# Reading a minibinder's interface with a pyridoxamine 5'-phosphate oxidase domain protein

The target is a pyridoxamine 5'-phosphate oxidase N-terminal domain-containing protein from Cellvibrionales: MNDKVENYDDVTMYGLSNQKMEKLLLEQNELTFIWANKQGHPLGVTMSYIWRNGRIWCTATEQRARMKALARDPRCSVVISSAGVDAEISQSITFKGTANLHKDQETKDWFYPDFARHANSPAPTPEAFVEFLDTPMRIIIEVVPEKTISFDGGVMQNATTEALSAD

The starting design is a 74-residue minibinder: SEDEEALPFLKFVIQDADSMNEESTKEYAKEAMAFLHKKGYKNLTAYMNILAAQFKDEEIKEEFIKEVSEELGL

The two are predicted to dock like this:
Amino acid sequence: MNDKVENYDDVTMYGLSNQKMEKLLLEQNELTFIWANKQGHPLGVTMSYIWRNGRIWCTATEQRARMKALARDPRCSVVISSAGVDAEISQSITFKGTANLHKDQETKDWFYPDFARHANSPAPTPEAFVEFLDTPMRIIIEVVPEKTISFDGGVMQNATTEALSAD
Amino acid sequence: SEDEEALPFLKFVIQDADSMNEESTKEYAKEAMAFLHKKGYKNLTAYMNILAAQFKDEEIKEEFIKEVSEELGL
């Protein structure tokens, strides 16, 4: 791989620690999923997700424009932020990566139950939501992170407080 | 309550839909309404109207409301 990974953290020291990144990834339920259409224009939608084994996992049915785009070009980005899970501290994670698309039963067997429990299942039970999800048209998306950019507003807030109080 | 359970499901369906292809979105929303009906949800007209609001094409919106109403007896 000869591509140079750019890391915003090289210009600031306000990145998330691995522990804080893991905490945010597990506490949040939604992300912005970003892909390029056929003309190379970036598009994004909010999707429910789970974080497992160093991968982002989400789902859509195969008719969705994003699924056709990913079959053509698997490059994508996802953004996970603290919005909705922390009212006072701004944190964010961007993963630049590639999507693997799954329809095999082995993946479905673990994904559907995990997703239904974690994504704030809306049906009477997680099992009922799995029933809705599990159709022949459904594809499971695995995003493999290749580049990470993050921001820890808590670190910035502490540093700002210290700098201002020194006066 | 029934509404507290149904609203997150409706949110998932709307976010999961592709608004650029409203005919496909209509069929997906109809599947969602059939699921709610099968599971015994009662406030189906309200849920139908929430889903209908996602359509920009008035003809598709009207078709959705008519088809769901006929299929589910609303």
């Amino acid at each position: 791989m000869n591509d140079k990974v750019e890391n915003y953290d090289d210009v600031t020291m306000y990145g998330l620690s691995n522990q804080k990144m893991e905490k945010l990834l597990l506490e949040q339920n939604e992300l912005t999923f970003i892909w390029a259409n056929k003309q190379g224009h970036p598009l994004g939608v909010t999707m429910s997700y789970i974080w497992r084994n160093g991968r982002i996992w989400c789902t859509a049915t195969e008719q969705r424009a994003r699924m056709k785009a990913l079959a053509r070009d698997p490059r994508c980005s996802v953004v996970i932020s603290s919005a909705g899970v922390d009212a006072e501290i701004s944190q964010s994670i961007t993963f630049k990566g590639t999507a693997n698309l799954h329809k095999d039963q082995e993946t479905k067997d673990w994904f559907y139950p995990d997703f239904a429990r974690h994504a704030n299942s809306p049906a009477p039970t997680p099992e009922a939501f799995v029933e809705f999800l599990d159709t022949p048209m459904r594809i499971i998306i695995e995003v493999v992170p290749e580049k990470t950019i993050s921001f820890d507003g808590g670190v910035m807030q502490n540093a700002t407080t210290e700098a201002l109080s020194a006066d | 309550s029934e509404d507290e359970e149904a609203l997150p499901f409706l949110k998932f369906v709307i976010q999961d839909a592709d608004s650029m292809n409203e005919e496909s979105t209509k069929e997906y929303a109809k599947e969602a309404m059939a699921f709610l009906h099968k599971k015994g949800y009662k406030n189906l007209t309200a849920y139908m109207n929430i889903l209908a609001a996602q359509f920009k094409d008035e003809e598709i919106k009207e078709e959705f409301i008519k088809e769901v109403s006929e299929e589910l007896g609303l």

The target's site combines a nonpolar surface, including F115, P122, P124, F129, F132 and L133, with charged residues such as E30, R64, R66, E131 and R138. The binder meets it mainly with its first and second helices. All structures and binding changes here come from computer predictions, and none is measured. Each mutant is compared with the parent sequence, meaning the best design up to that point.

## The first helix

Binder residue E5, in the first helix, rests against the target's P124. How does E5->V alter the way the binder recognises the target?

Predicted recognition is about the same, so the parent sequence stays. Valine keeps the P124 contact and adds the target's A123, but this small nonpolar addition seems to count for little.

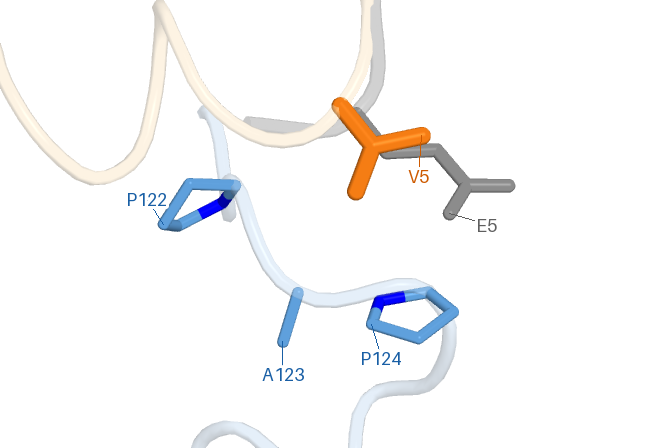
E5->V near the target's P122, A123 and P124, with the old side chain gray, the new one orange and target residues blue. Throughout, dashed lines are the polar contacts of just the one model drawn; only those that persist from model to model count as bonds in the text.

Further along this helix, D16 forms salt bridges with the target's R66 and R138, and hydrogen bonds through its backbone to R64 and R66. What does D16->Y mean for binding?

Predicted binding is reduced, and the mutant cannot be placed reliably on the target. Tyrosine probably suffers from bringing a bulky, uncharged ring to a positively charged patch.

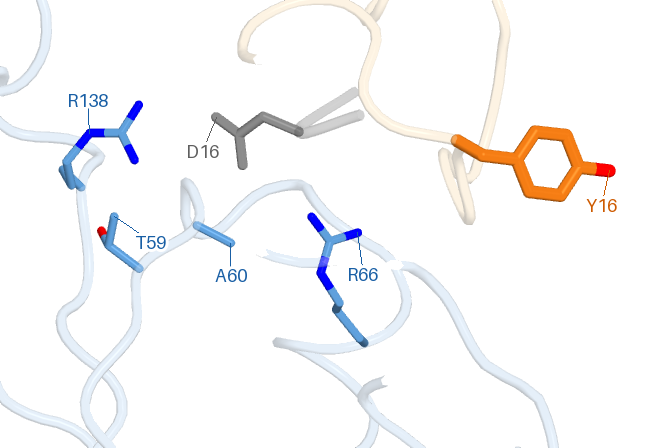
D16->Y laid onto the earlier design's pose, with the target's T59, A60, R66 and R138.

Is it true that D16->E, which lengthens the same arginine-paired side chain, strengthens binding?

Yes, predicted binding improves, and this mutant becomes the parent sequence. E16 gives up the salt bridge to the target's R66 and the backbone bond to R64, but keeps the R138 salt bridge and the backbone bond to R66. It also lies against A60 and hydrogen bonds to both the side chain and backbone of T61. The extra methylene apparently lets the carboxylate reach new partners.

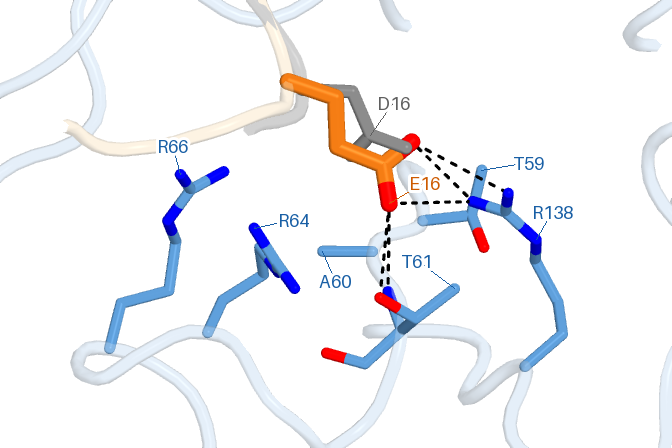
D16->E with the target's T59, A60, T61, R64, R66 and R138.

The binder's E16 now engages the target's A60, T61, R66 and R138. How would binding shift if the binder took on E16->F?

It is predicted to weaken greatly, and no dependable bound arrangement emerges. A phenyl ring can supply neither the salt bridge nor the side-chain hydrogen bonds, which likely explains the drop.

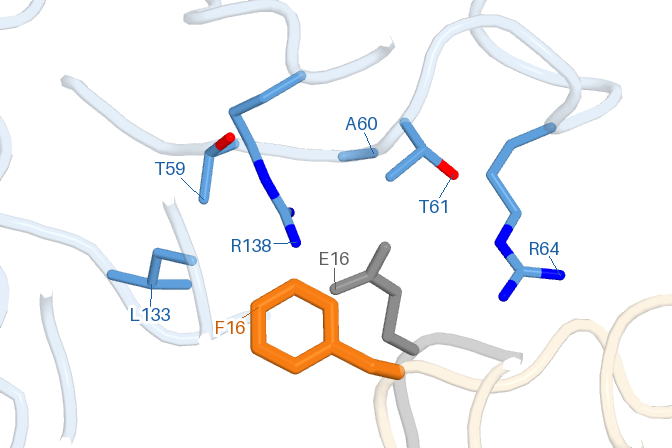
E16->F with the target's T59, A60, T61, R64, L133 and R138.

## The second helix beside the target's F132

In the binder's second helix, E31 only grazes the target's F132. How does E31->P affect recognition?

Predicted recognition worsens, and the binder's placement becomes uncertain. With so little contact to lose, the likely cause is the backbone: proline lacks the amide hydrogen that a helix needs and tends to kink it.

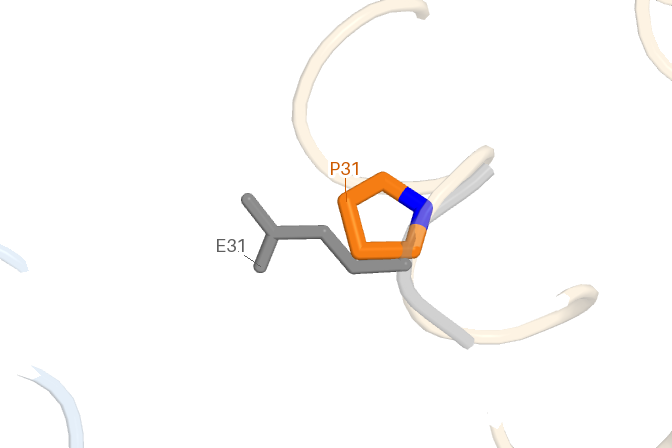
E31->P, with no target residue close enough to be drawn.

A turn earlier, the binder's Y28 leans on the target's F132 and hydrogen bonds to R138. What follows for binding from Y28->N?

Binding is predicted to fall. N28 loses both interactions and merely brushes the target's T61, Q63 and R64. Elsewhere, the binder's F12 picks up F132 while its F9 lets go of P122. Asparagine seems too short to replace a ring that serves both nonpolar and polar partners.

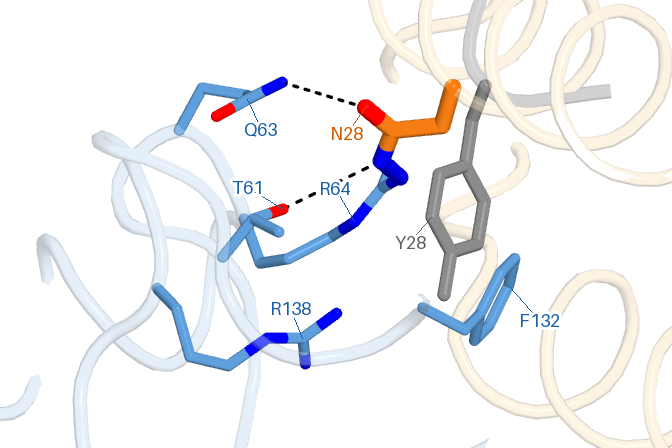
Y28->N with the target's T61, Q63, R64, F132 and R138.

## The phenylalanines of both helices

F12, in the binder's first helix, nestles among the target's F115, F129 and L133. Does F12->V strengthen binding?

No, predicted binding gets much weaker, and the model finds no convincing fit. Valine is also hydrophobic, but probably cannot fill the space that the ring occupies.

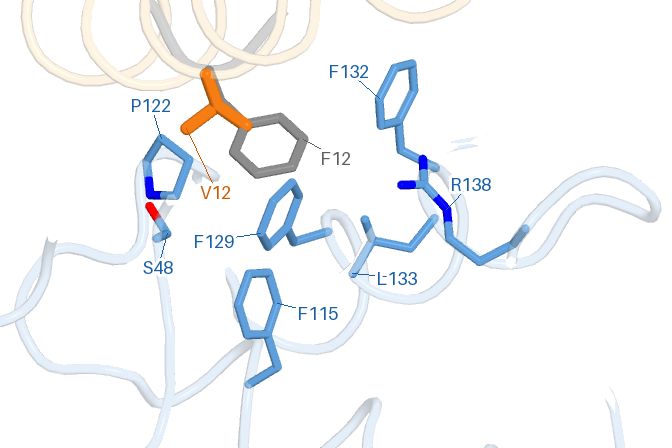
F12->V with the target's S48, F115, P122, F129, F132, L133 and R138.

The binder's F35, in the second helix, covers the target's A128 and F132. Which way would F35->L move binding?

It is expected to weaken sharply, with no well-defined complex. Leucine is nonpolar and comfortable in helices, so the result suggests that a broad, flat ring matters against F132.

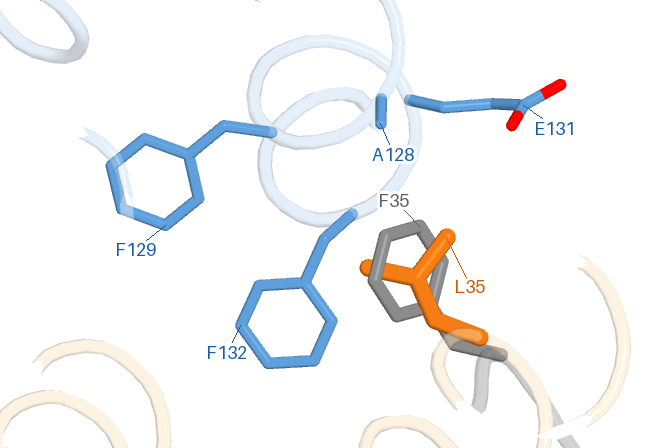
F35->L with the target's A128, F129, E131 and F132.

Back in the first helix, F9 touches the target's P122, F129 and F132. What does F9->V do to recognition?

Recognition is predicted to worsen. V9 retains F129 and F132 but loses P122. The binder's E5 and P8 now meet the target's P126, and E5 hydrogen bonds to the backbone of A128. Meanwhile the binder's P8, D18 and Y41 lose their respective contacts with P122, A65 and P124. The smaller side chain appears to let the binder settle in a less favorable position.

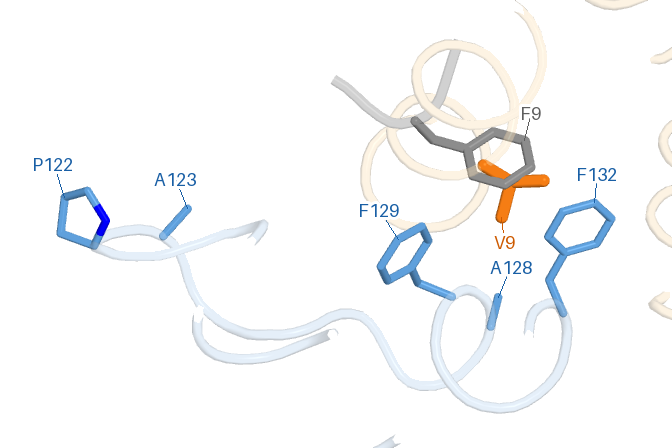
F9->V with the target's P122, A123, A128, F129 and F132.

## The middle and end of the first helix

The binder's K11 forms a salt bridge with the target's E30. What is the consequence of K11->T?

Modelled binding is reduced. T11 has no lasting contact with the target, and hydrogen bonds disappear elsewhere: from the binder's E16 to R66, D18 to A65 and Y28 to R138. The charge pair may help hold the whole binder in register.

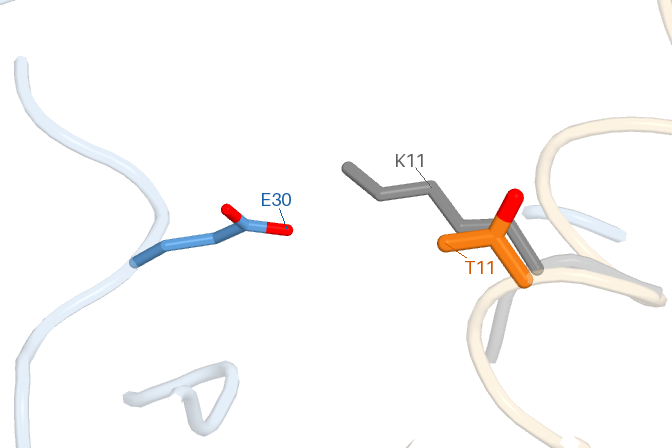
K11->T with the target's E30.

Returning to E16 and its contacts with the target's A60, T61, R66 and R138, is it true that E16->H tightens binding?

No, binding is predicted to be far weaker, and the bound position is unresolved. Histidine can hydrogen bond, but like tyrosine and phenylalanine it is a ring without negative charge. Together these mutants suggest that this spot calls for a carboxylate.

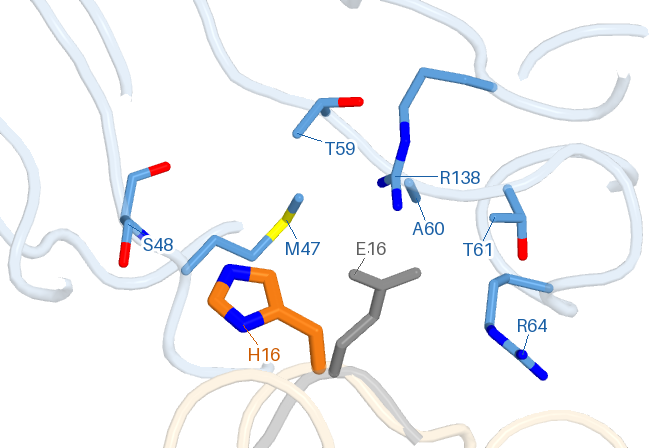
E16->H with the target's M47, S48, T59, A60, T61, R64 and R138.

How would binding respond to K11->Y, at the lysine that pairs with the target's E30?

It would weaken greatly by the prediction, which yields no trustworthy placement. Like threonine, tyrosine offers a hydroxyl but no positive charge. Its bulk may add to the cost, though the contacts cannot confirm that.

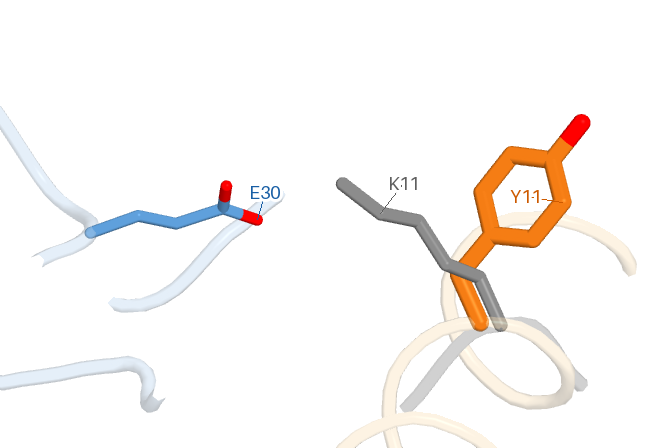
K11->Y with the target's E30.

Consider again the binder's F12, set against the target's F115, F129 and L133. How does F12->M change recognition?

Predicted recognition becomes much worse, without a credible docked structure. Methionine is longer and more flexible than valine, yet fares poorly too. The aromatic ring's shape probably matters beyond hydrophobicity alone.

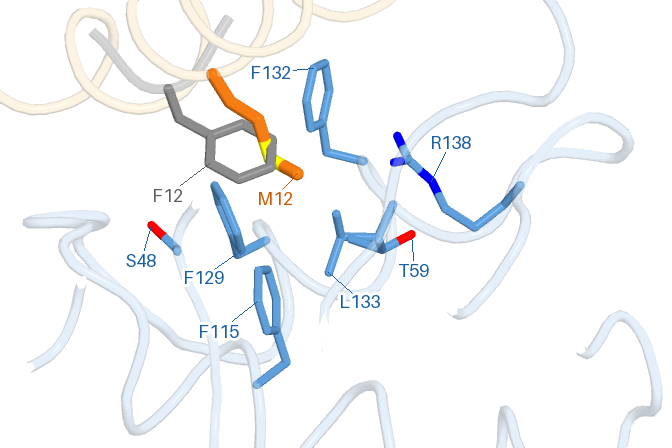
F12->M with the target's S48, T59, F115, F129, F132, L133 and R138.

## The second helix and the loop before it

The binder's E31 still makes only glancing contact with the target's F132. What does E31->Y mean for binding?

Predicted binding is enhanced, and the mutation joins D16->E in the parent sequence. Y31 lies against the target's F132 and T135 and hydrogen bonds to the backbone of F132. The binder's F12 also gains F132, and its E16 gains R64. Tyrosine likely turns an underused position into a real contact while, unlike proline, preserving the helix.

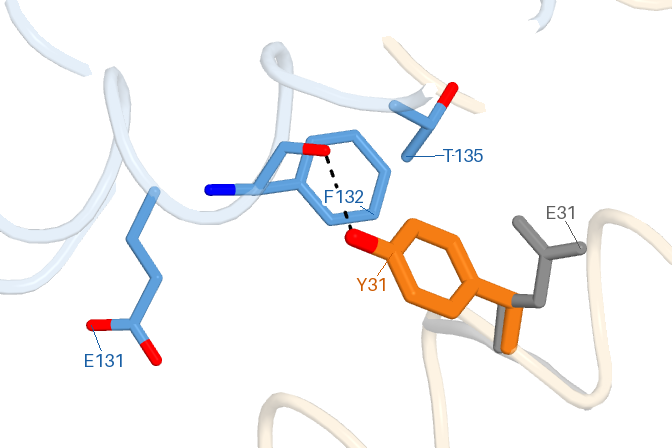
E31->Y with the target's E131, F132 and T135.

Further along the second helix, K39 forms a salt bridge with the target's E131. Does K39->W strengthen binding?

Yes, computed binding improves, and this mutation is carried forward too. W39 gives up the salt bridge and spreads over the target's A123, P124, A128 and F132. The binder's F35 trades A128 for E131, and its V13 loses F132. Covering this nonpolar surface seems to outweigh the charge pair, perhaps because the binder's K38 also pairs with E131.

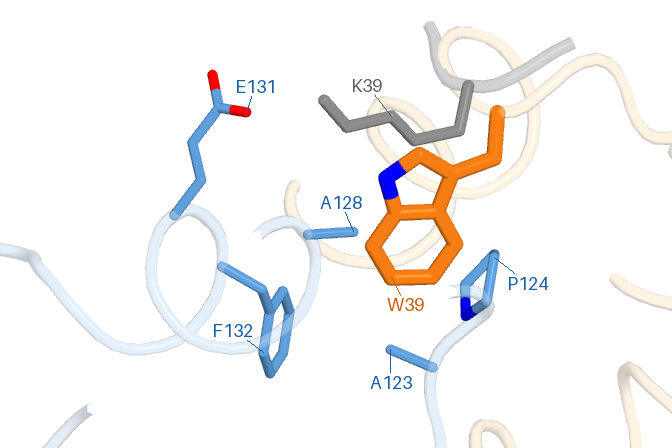
K39->W with the target's A123, P124, A128, E131 and F132.

S19, in the loop between these binder helices, has no persistent contact with the target. How would binding shift with S19->D?

It is predicted to stay about the same, and the parent sequence is kept. D19 finds no steady partner either, so the added charge presumably has little to act on.

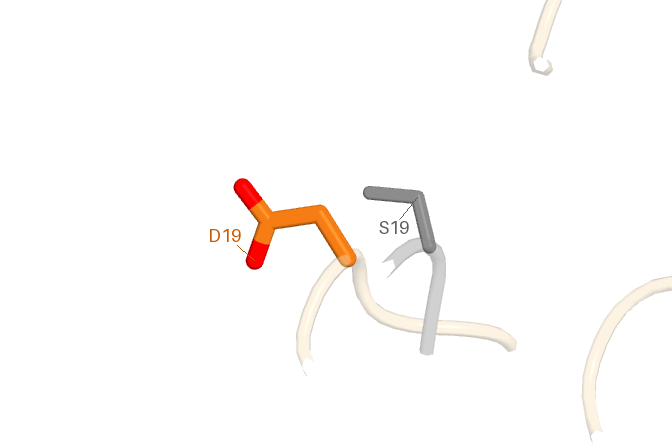
S19->D, with no target residue close enough to be drawn.

## What the target asks of a binder

The best design carries D16->E/E31->Y/K39->W. It has a confidently modelled interface and is predicted to bind far better than the starting design.

Its sequence is: SEDEEALPFLKFVIQEADSMNEESTKEYAKYAMAFLHKWGYKNLTAYMNILAAQFKDEEIKEEFIKEVSEELGL

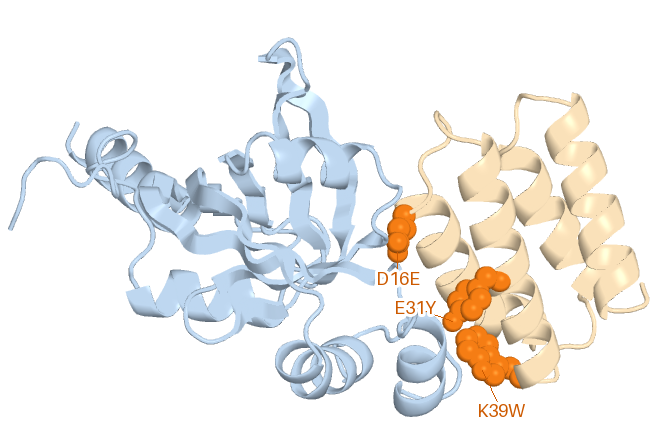
The whole final complex, with the target pale blue, the binder pale orange and the side chains that differ from the start as orange spheres.

The predictions favor aromatic side chains around the target's F132, supplied by the binder's F9, F12, Y28, Y31, F35 and W39. F12, which also meets F115, F129 and L133, and F35 look especially intolerant of the nonaromatic replacements tried. Tyrosine at binder position 31 adds a hydrogen bond to the target's backbone, and tryptophan at 39 extends the cover toward A123 and P124.

Among the charged positions, the predictions favor glutamate at binder position 16, reaching the target's T61 and R138, and lysine at 11, facing E30. They argue against rings at 16, uncharged replacements at 11, smaller side chains at the interface aromatics and proline within the second helix. The mutations tried at binder positions 5 and 19 make little predicted difference.